Interviewer: A tryptophan sits on a strand at this site, in the company of lysines, acidic residues and several loops. It belongs to a DUF3786 domain-containing protein from Eubacterium limosum, and the binder is an antibody Fv.

The target sequence is: MDLADETPVSDAFVPFADQQEGLLRGTKFDHTAAQALRAFLTGRRPEQVKAALQKLDAAFVPSNADLCAVLPFLPCYPIALKIWFDDEEFPPEGKLLLSKSASHYLTIEDAVVAGEFILRELETAFVS

The starting design is: VH: QVQLKESGPGLVAPSQSLSITCTVSGFSLSSSTFNWVRQPPGKGLEWLGMITSRDNAAYNSALKSRLSISKDNSKSQVFLKMNSLHTDDTARYYCARGRTPHGIYWGQGTTLTVSS VL: DIQMTQSPASLSASVGETVTITCRASGNDDGMVAWYQQKQGKSPQLLVYYADRLLDGVPSRFSGSGSGTQYSLKINSLQPEDFGSYYCQHSLNDPWTFGGGTKLEIK

The predicted pose of the binder on its target:
Amino acid sequence: MDLADETPVSDAFVPFADQQEGLLRGTKFDHTAAQALRAFLTGRRPEQVKAALQKLDAAFVPSNADLCAVLPFLPCYPIALKIWFDDEEFPPEGKLLLSKSASHYLTIEDAVVAGEFILRELETAFVS
Amino acid sequence: QVQLKESGPGLVAPSQSLSITCTVSGFSLSSSTFNWVRQPPGKGLEWLGMITSRDNAAYNSALKSRLSISKDNSKSQVFLKMNSLHTDDTARYYCARGRTPHGIYWGQGTTLTVSS
Amino acid sequence: DIQMTQSPASLSASVGETVTITCRASGNDDGMVAWYQQKQGKSPQLLVYYADRLLDGVPSRFSGSGSGTQYSLKINSLQPEDFGSYYCQHSLNDPWTFGGGTKLEIK
């Protein structure tokens, strides 16, 4: 398979609830992150959001979402952000997803801290 | 009211190529995502791929090497092309508007038969 | 790829009964499951999205529920127009996948 035929974000990234021993805290964070992302995305132009993610060194990948960014928070433990911008019928939605392999190397507490950091960095771009 | 109407060749020989057009009315192509889904006779639904309002395309990985999805905003048309047809590609092909997590809204579909 | 195991594959019921159709995902959908109704000879129609959000105009006797890997569609007090096929759909990851379908027939 050549480089031009890259696979979109798929089974490699999962909800925080799937982190080993993190069902309760991971589920809560999946919920609060989705709420925070909807609030952040409301009223924002897609170009401004993409620019903010570029400042966070995001790699943009093909996806079933309007925009999908892989963020290199820690070496070998990327976090994915999927964004559906608002349209005429529906509000925006966002999902923050954790690398599936992270359960071997991170506690659920570490993963949530990383996710919270990314959400704060996105909020900082909002102020600008 | 959004309307989606698929049109295609109906009958195609194996190893040939398919081109199906979805004509959209009541909605701008530049403000929504469009999907292609197929349903073999008497069977379930298989998602083929999509094209977003920003012209990003994504495909079912099992079929990706044979598929191409494109659109022409000025004609309000979305296109599905599929190469190297097999008899297993016999199905009703649907164009659908929408995106995750909100679900999709389906056209009427058009039937493709792949037969010698 | 996420697989959706939908059950039952077929179901016979009488008008007025309550039925439940289930989907089990091979991976966590985080609520990004939709339900469609397909009447014979027609295209599918959206009923429920995001697990439990009923599309405007769909009768309130339909309801969706579930989280994680387990999702259900419940139809209270079946009406003659409810007979047909039902499909769930996973949409968190690419590719989108559908359950195998449930054919709901009149008893």

How should we read the comparisons?

Designer: Every structure and binding outcome here is computed rather than measured. Each variant is made from the running best and compared with it. Residues are numbered sequentially along each chain, not by an antibody scheme.

Interviewer: How should the heavy-chain S32R variant rank against the starting design?

Designer: About level, by prediction. Ser32 in CDR-H1 has no stable target contact, whereas arginine forms salt bridges with target Glu88 and Glu89. Elsewhere, light-chain Asp30 loses its backbone hydrogen bond to target Lys95, which may offset the gain. Serine stays.

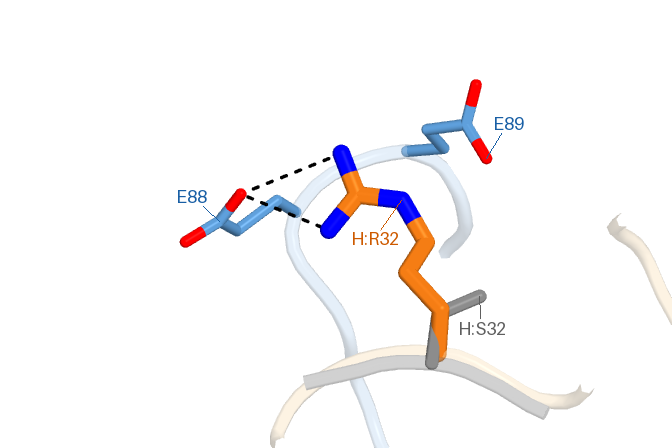
Heavy-chain S32R beside target Glu88 and Glu89, with the old side chain gray, the new one orange and target residues blue. The close-ups each come from a single predicted structure, whose polar contacts are dashed; the discussion ignores those that don't recur across predictions.

Interviewer: True or false: light-chain S91W would impair recognition of the target?

Designer: True, predicted recognition is severely impaired. Ser91 in CDR-L3 hydrogen-bonds through its backbone to target Asn64. With tryptophan, the binder cannot be placed reliably. The ring may be too bulky, but there are no dependable contacts to confirm that.

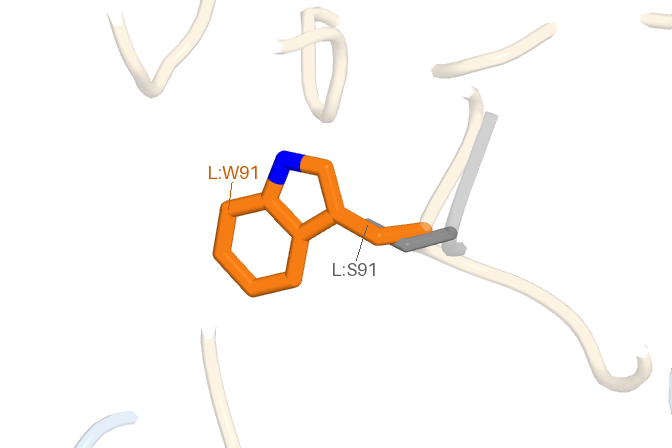
The light-chain S91W edit in close-up.

Interviewer: What does light-chain Y50F mean for target engagement?

Designer: Much weaker engagement is predicted. Tyr50 in CDR-L2 hydrogen-bonds to target Lys95, while phenylalanine, lacking the hydroxyl, only rests against it. The binder also shifts, and light-chain Asn93 leaves target Ser10. The lysine appears to need a polar partner here.

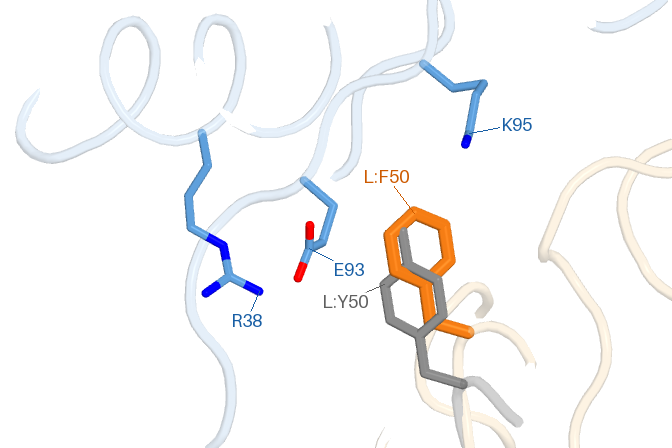
Light-chain Y50F with target Arg38, Glu93 and Lys95.

Interviewer: Is the interaction likely to be reinforced by light-chain D30H?

Designer: No, it is predicted to be badly undermined. This CDR-L1 aspartate touches target Pro15 and the target's own Asp30, and holds target Lys95 by a salt bridge and a backbone hydrogen bond. Histidine keeps Pro15 but turns to target Ala17 and Asp18, hydrogen-bonding to the latter. Light-chain Tyr50 also loses its bond to Lys95, so releasing that lysine plausibly outweighs the gains elsewhere.

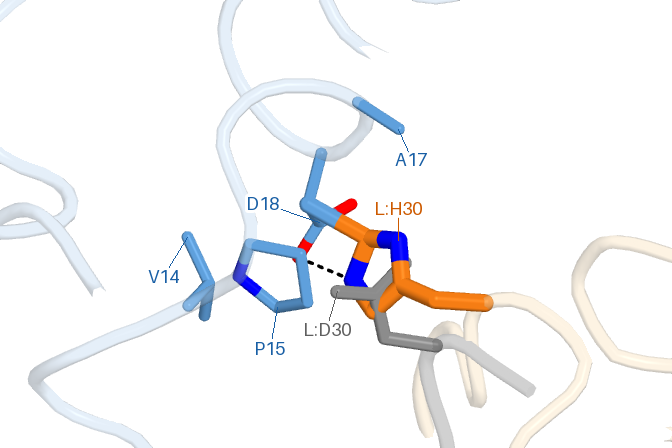
Light-chain D30H with target Val14, Pro15, Ala17 and Asp18, the old binder overlaid on the new pose.

Interviewer: Does the heavy-chain T100I variant retain less affinity than the running best?

Designer: Yes, its predicted affinity is lower. Thr100 in CDR-H3 lies against target Trp84 and hydrogen-bonds to it through both side chain and backbone. Isoleucine only grazes the ring, and heavy-chain Pro101 loses target Glu93. A larger, nonpolar side chain seems to fit this part of the loop poorly.

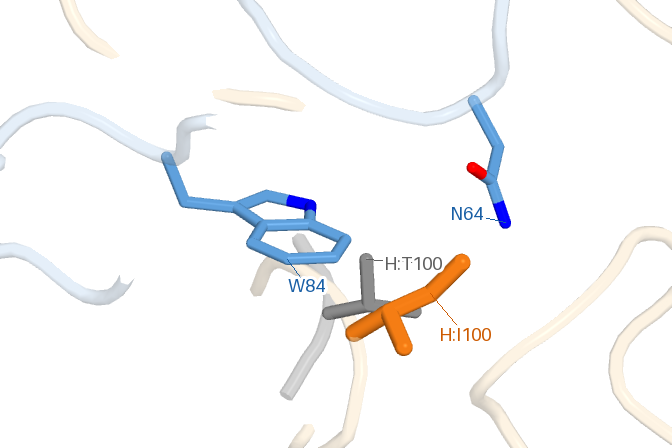
Heavy-chain T100I with target Asn64 and Trp84.

Interviewer: Where does the light-chain D94W variant rank?

Designer: Below the running best in modelled binding. Asp94 in CDR-L3 sits against target Ser63 and hydrogen-bonds to the backbone and side chain of target Asn64. Tryptophan still touches Asn64, reaches target Ala4 and makes a backbone hydrogen bond to target Ser10. These apparently cannot replace the polar grip on Asn64.

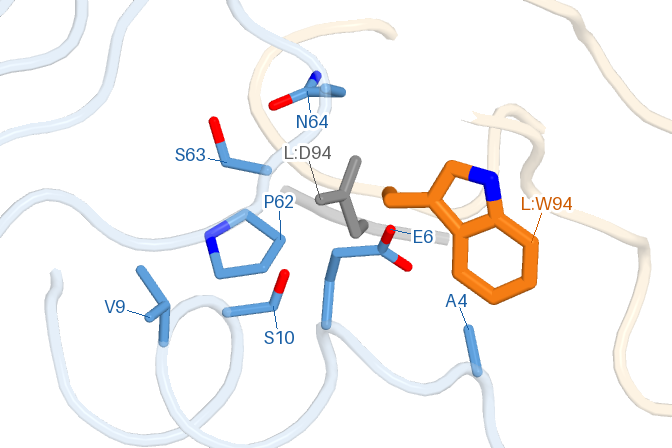
Light-chain D94W with target residues including Ala4, Ser10, Ser63 and Asn64.

Interviewer: True or false: heavy-chain F27L would impair recognition?

Designer: False, predicted recognition stays about steady. Phe27 in CDR-H1 leans on target Glu88, while the smaller leucine finds no lasting partner. That contact seems to matter little, and the starting design remains the running best.

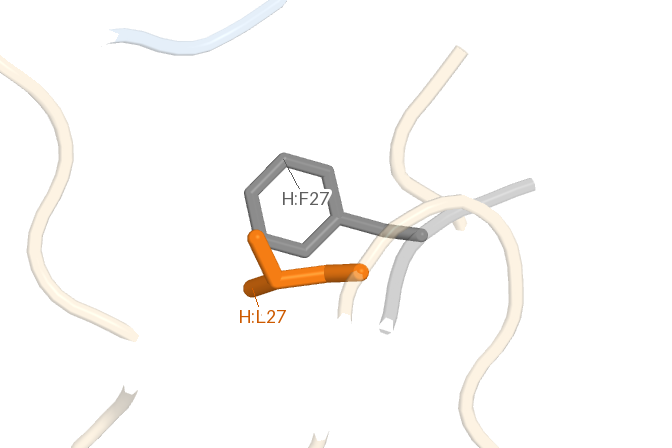
Heavy-chain F27L, with the old binder overlaid on the new pose.

Interviewer: Predict the consequence of light-chain D30L for engagement.

Designer: Stronger engagement is expected, and this becomes the running best. Leucine keeps the contacts with target Pro15, Asp30 and Lys95, though the salt bridge and backbone hydrogen bond to Lys95 go. It probably helps by removing a negative charge beside the target's aspartate while suiting the proline ring and the lysine's carbon chain.

The binder shifts too. Heavy-chain Thr33 and Met50 gain contacts around target Ser63, while heavy-chain Arg99 loses its bonds to target Phe85 and Asp87, and heavy-chain His102 leaves target Phe90.

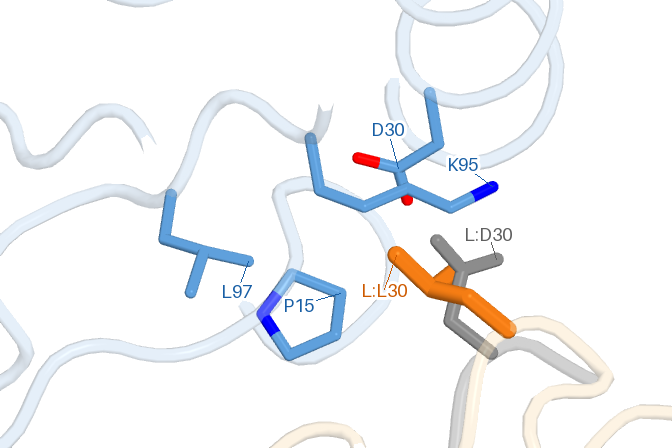
Light-chain D30L with target Pro15, Asp30, Lys95 and Leu97.

Interviewer: Is heavy-chain T100G likely to reinforce the interaction?

Designer: Yes, it is predicted to, and it joins light-chain D30L in the running best. Before this edit, Thr100 touches target Trp84 and hydrogen-bonds to the backbone of target Phe85. Glycine hardly reaches Trp84, but the binder moves again, giving up the recent heavy-chain Thr33 and Met50 contacts. Met50 now meets target Asn64, and heavy-chain Arg97 and Arg99 gain salt bridges to target Glu89 and Asp66, respectively. Glycine may let the loop settle in a way bulky isoleucine cannot, although those edits are made on different backgrounds.

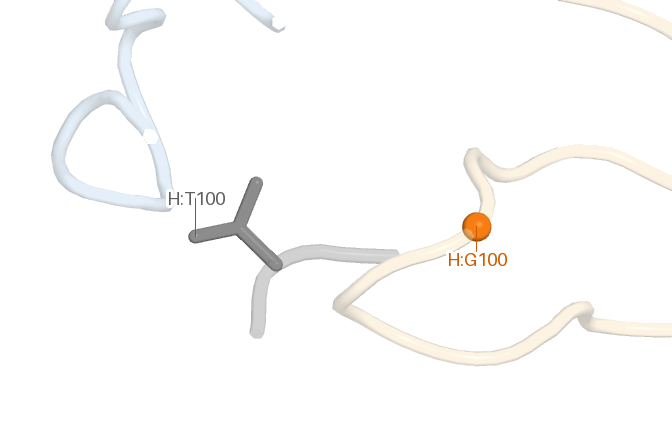
Heavy-chain T100G, with the old binder overlaid on the new pose.

Interviewer: How does the light-chain W96Y variant rank against this running best?

Designer: Below it, by prediction. Either ring at this CDR-L3 position touches target Asn64, but the neighbours rearrange. Light-chain Asn93 and Asp94 lose hydrogen bonding to Asn64, while light-chain Ser91 bonds to it and Asn93 bonds to target Lys82. Tryptophan may support the more favorable arrangement.

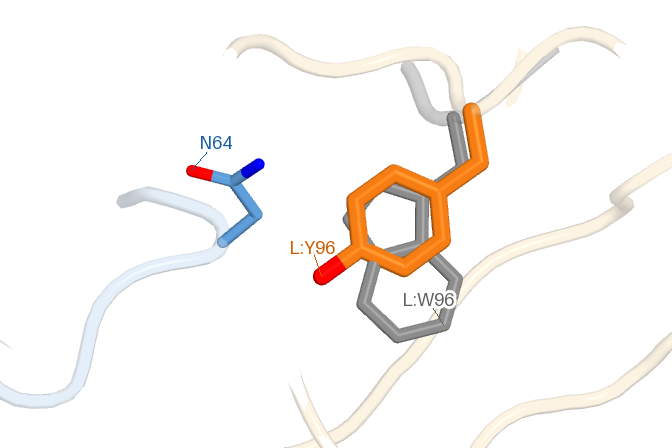
Light-chain W96Y with target Asn64.

Interviewer: True or false: light-chain M32Q would impair recognition?

Designer: True, modelled recognition suffers. Met32 in CDR-L1 lies against target Trp84 and Lys95, and so does glutamine. A polar amide probably suits that ring and carbon chain less well. Light-chain Asp1 also comes near target Asp11, a possible repulsion.

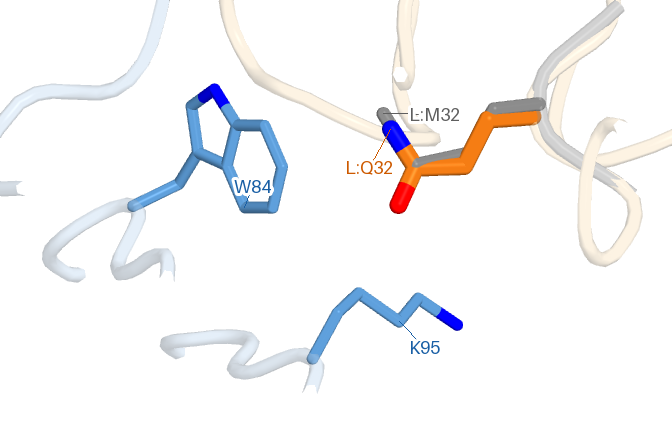
Light-chain M32Q with target Trp84 and Lys95.

Interviewer: What follows for engagement from heavy-chain N56S?

Designer: Essentially no change is predicted. Neither asparagine nor serine at this CDR-H2 position keeps a contact with the target, which fits the result. Asparagine stays.

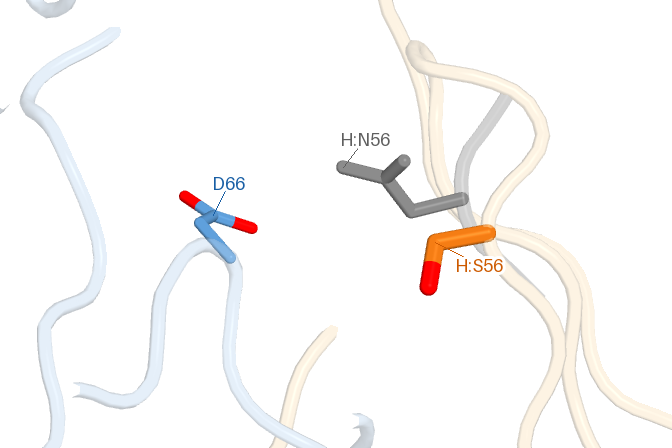
Heavy-chain N56S with target Asp66.

Interviewer: Would heavy-chain R54G reinforce the interaction?

Designer: No, it is expected to undermine it. In the running best, Arg54 in CDR-H2 rests on target Pro46, and glycine loses that contact. The missing packing, or a looser loop, could account for the decline.

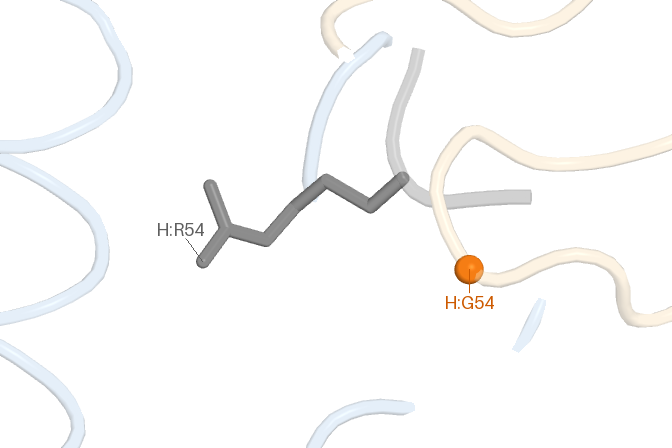
Heavy-chain R54G, with the old binder overlaid on the new pose.

Interviewer: Does the light-chain L30Y variant retain less affinity than the running best?

Designer: Yes, far less by prediction. Leucine nestles among target Pro15, Asp30 and Lys95, whereas tyrosine yields no trustworthy pose from which to read contacts. Together with histidine, it suggests that aromatic rings fit poorly here.

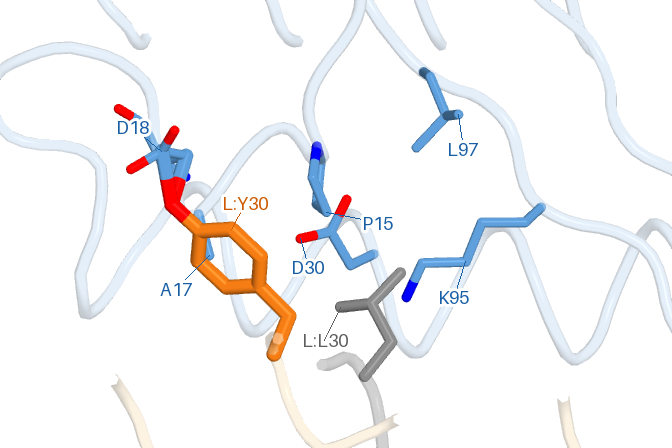
Light-chain L30Y with target residues including Pro15, Asp18, Asp30 and Lys95.

Interviewer: Where should the light-chain N93D variant rank?

Designer: Roughly level with the running best in computed binding. Both residues hydrogen-bond from the CDR-L3 backbone to target Asn64, which probably explains why this similarly shaped side chain is tolerated. The edit is not carried forward.

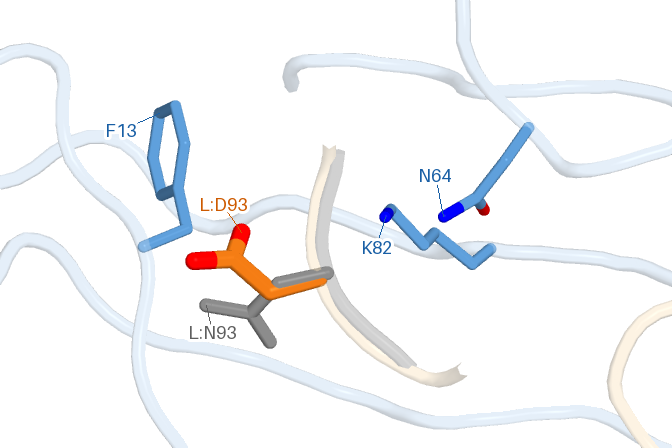
Light-chain N93D with target Phe13, Asn64 and Lys82.

Interviewer: True or false: light-chain Y49M would impair recognition?

Designer: True, predicted recognition declines. This framework tyrosine lies against target Phe90, as does methionine, but the binder shifts. Heavy-chain Arg97 trades target Glu89 for Asp87, and heavy-chain Arg99 loses target Asp66 and Trp84. New contacts at target Ser63 and Ala65 apparently do not compensate. A rigid ring may position the binder better than a flexible chain.

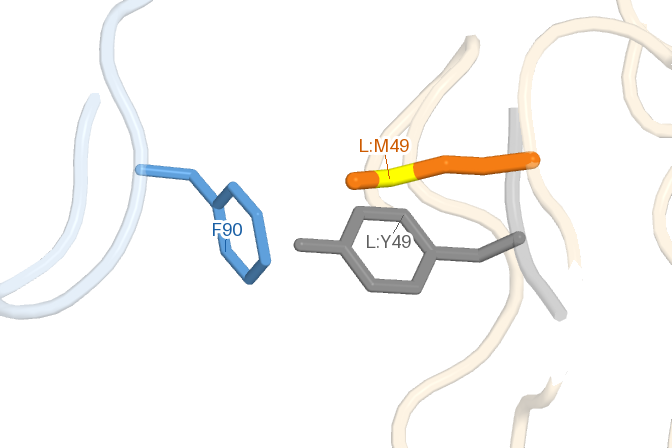
Light-chain Y49M with target Phe90.

Interviewer: Predict the consequence of heavy-chain H102M for engagement.

Designer: Much weaker engagement is expected. In the running best, His102 in CDR-H3 is back against target Phe90. Methionine touches it too, but the pose changes, bringing heavy-chain Arg99 and Ile104 onto that ring. Arg99 loses target Asp66 and Trp84, and heavy-chain Pro101 loses target Glu93. Histidine may keep the loop aligned with those partners.

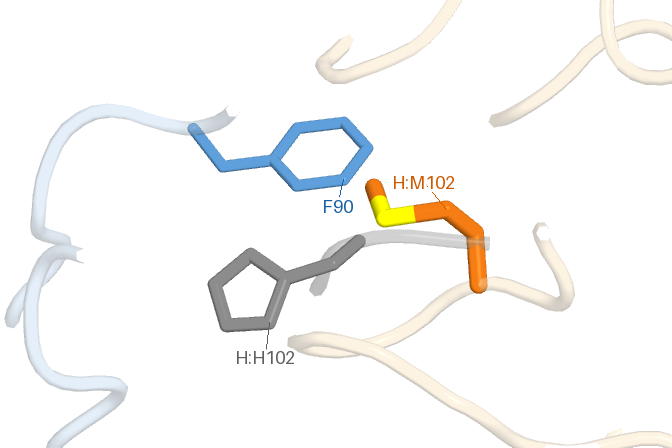
Heavy-chain H102M with target Phe90, the old binder overlaid on the new pose.

Interviewer: Which design comes out best overall?

Designer: The one carrying light-chain D30L/heavy-chain T100G. Its predicted binding is far better than that of the starting design, and its interface is modelled with confidence.

Its sequence is: VH: QVQLKESGPGLVAPSQSLSITCTVSGFSLSSSTFNWVRQPPGKGLEWLGMITSRDNAAYNSALKSRLSISKDNSKSQVFLKMNSLHTDDTARYYCARGRGPHGIYWGQGTTLTVSS VL: DIQMTQSPASLSASVGETVTITCRASGNDLGMVAWYQQKQGKSPQLLVYYADRLLDGVPSRFSGSGSGTQYSLKINSLQPEDFGSYYCQHSLNDPWTFGGGTKLEIK

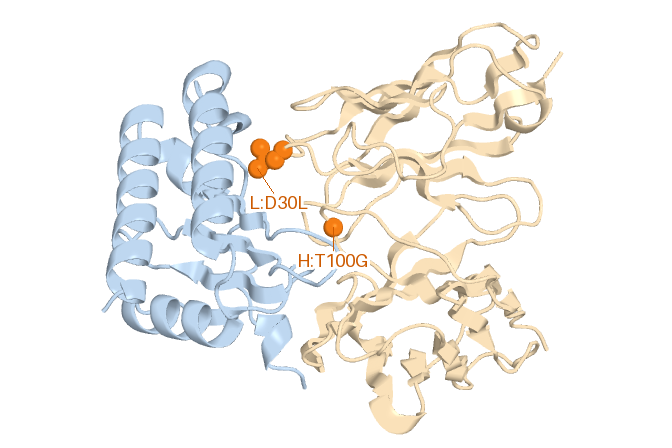
The whole final complex, target pale blue and binder pale orange, with the light-chain D30L and heavy-chain T100G changes as orange spheres.

Interviewer: What does this target want from a binder?

Designer: Around target Pro15, Trp84 and Lys95, the predictions favor nonpolar, non-aromatic packing from light-chain Leu30 and Met32, with the hydroxyl of light-chain Tyr50 bonding to the lysine. At target Asn64, they favor hydrogen bonds from light-chain Asp94 and the neighbouring backbone, backed by the large ring of light-chain Trp96. Target Phe90 is best served by the rings of light-chain Tyr49 and heavy-chain His102.

The target's acidic Asp66, Asp87 and Glu89 pair with heavy-chain Arg97 and Arg99, although no variant tests those arginines directly. Beside them, the predictions prefer glycine at heavy-chain position 100, at least with light-chain Leu30 present. They also favor keeping heavy-chain Arg54 against target Pro46.

On the light chain, they disfavor a negative charge or an aromatic ring at position 30, glutamine at 32, and tryptophan at 91 or 94. They also disfavor isoleucine at heavy-chain position 100, and methionine in place of either ring that meets target Phe90.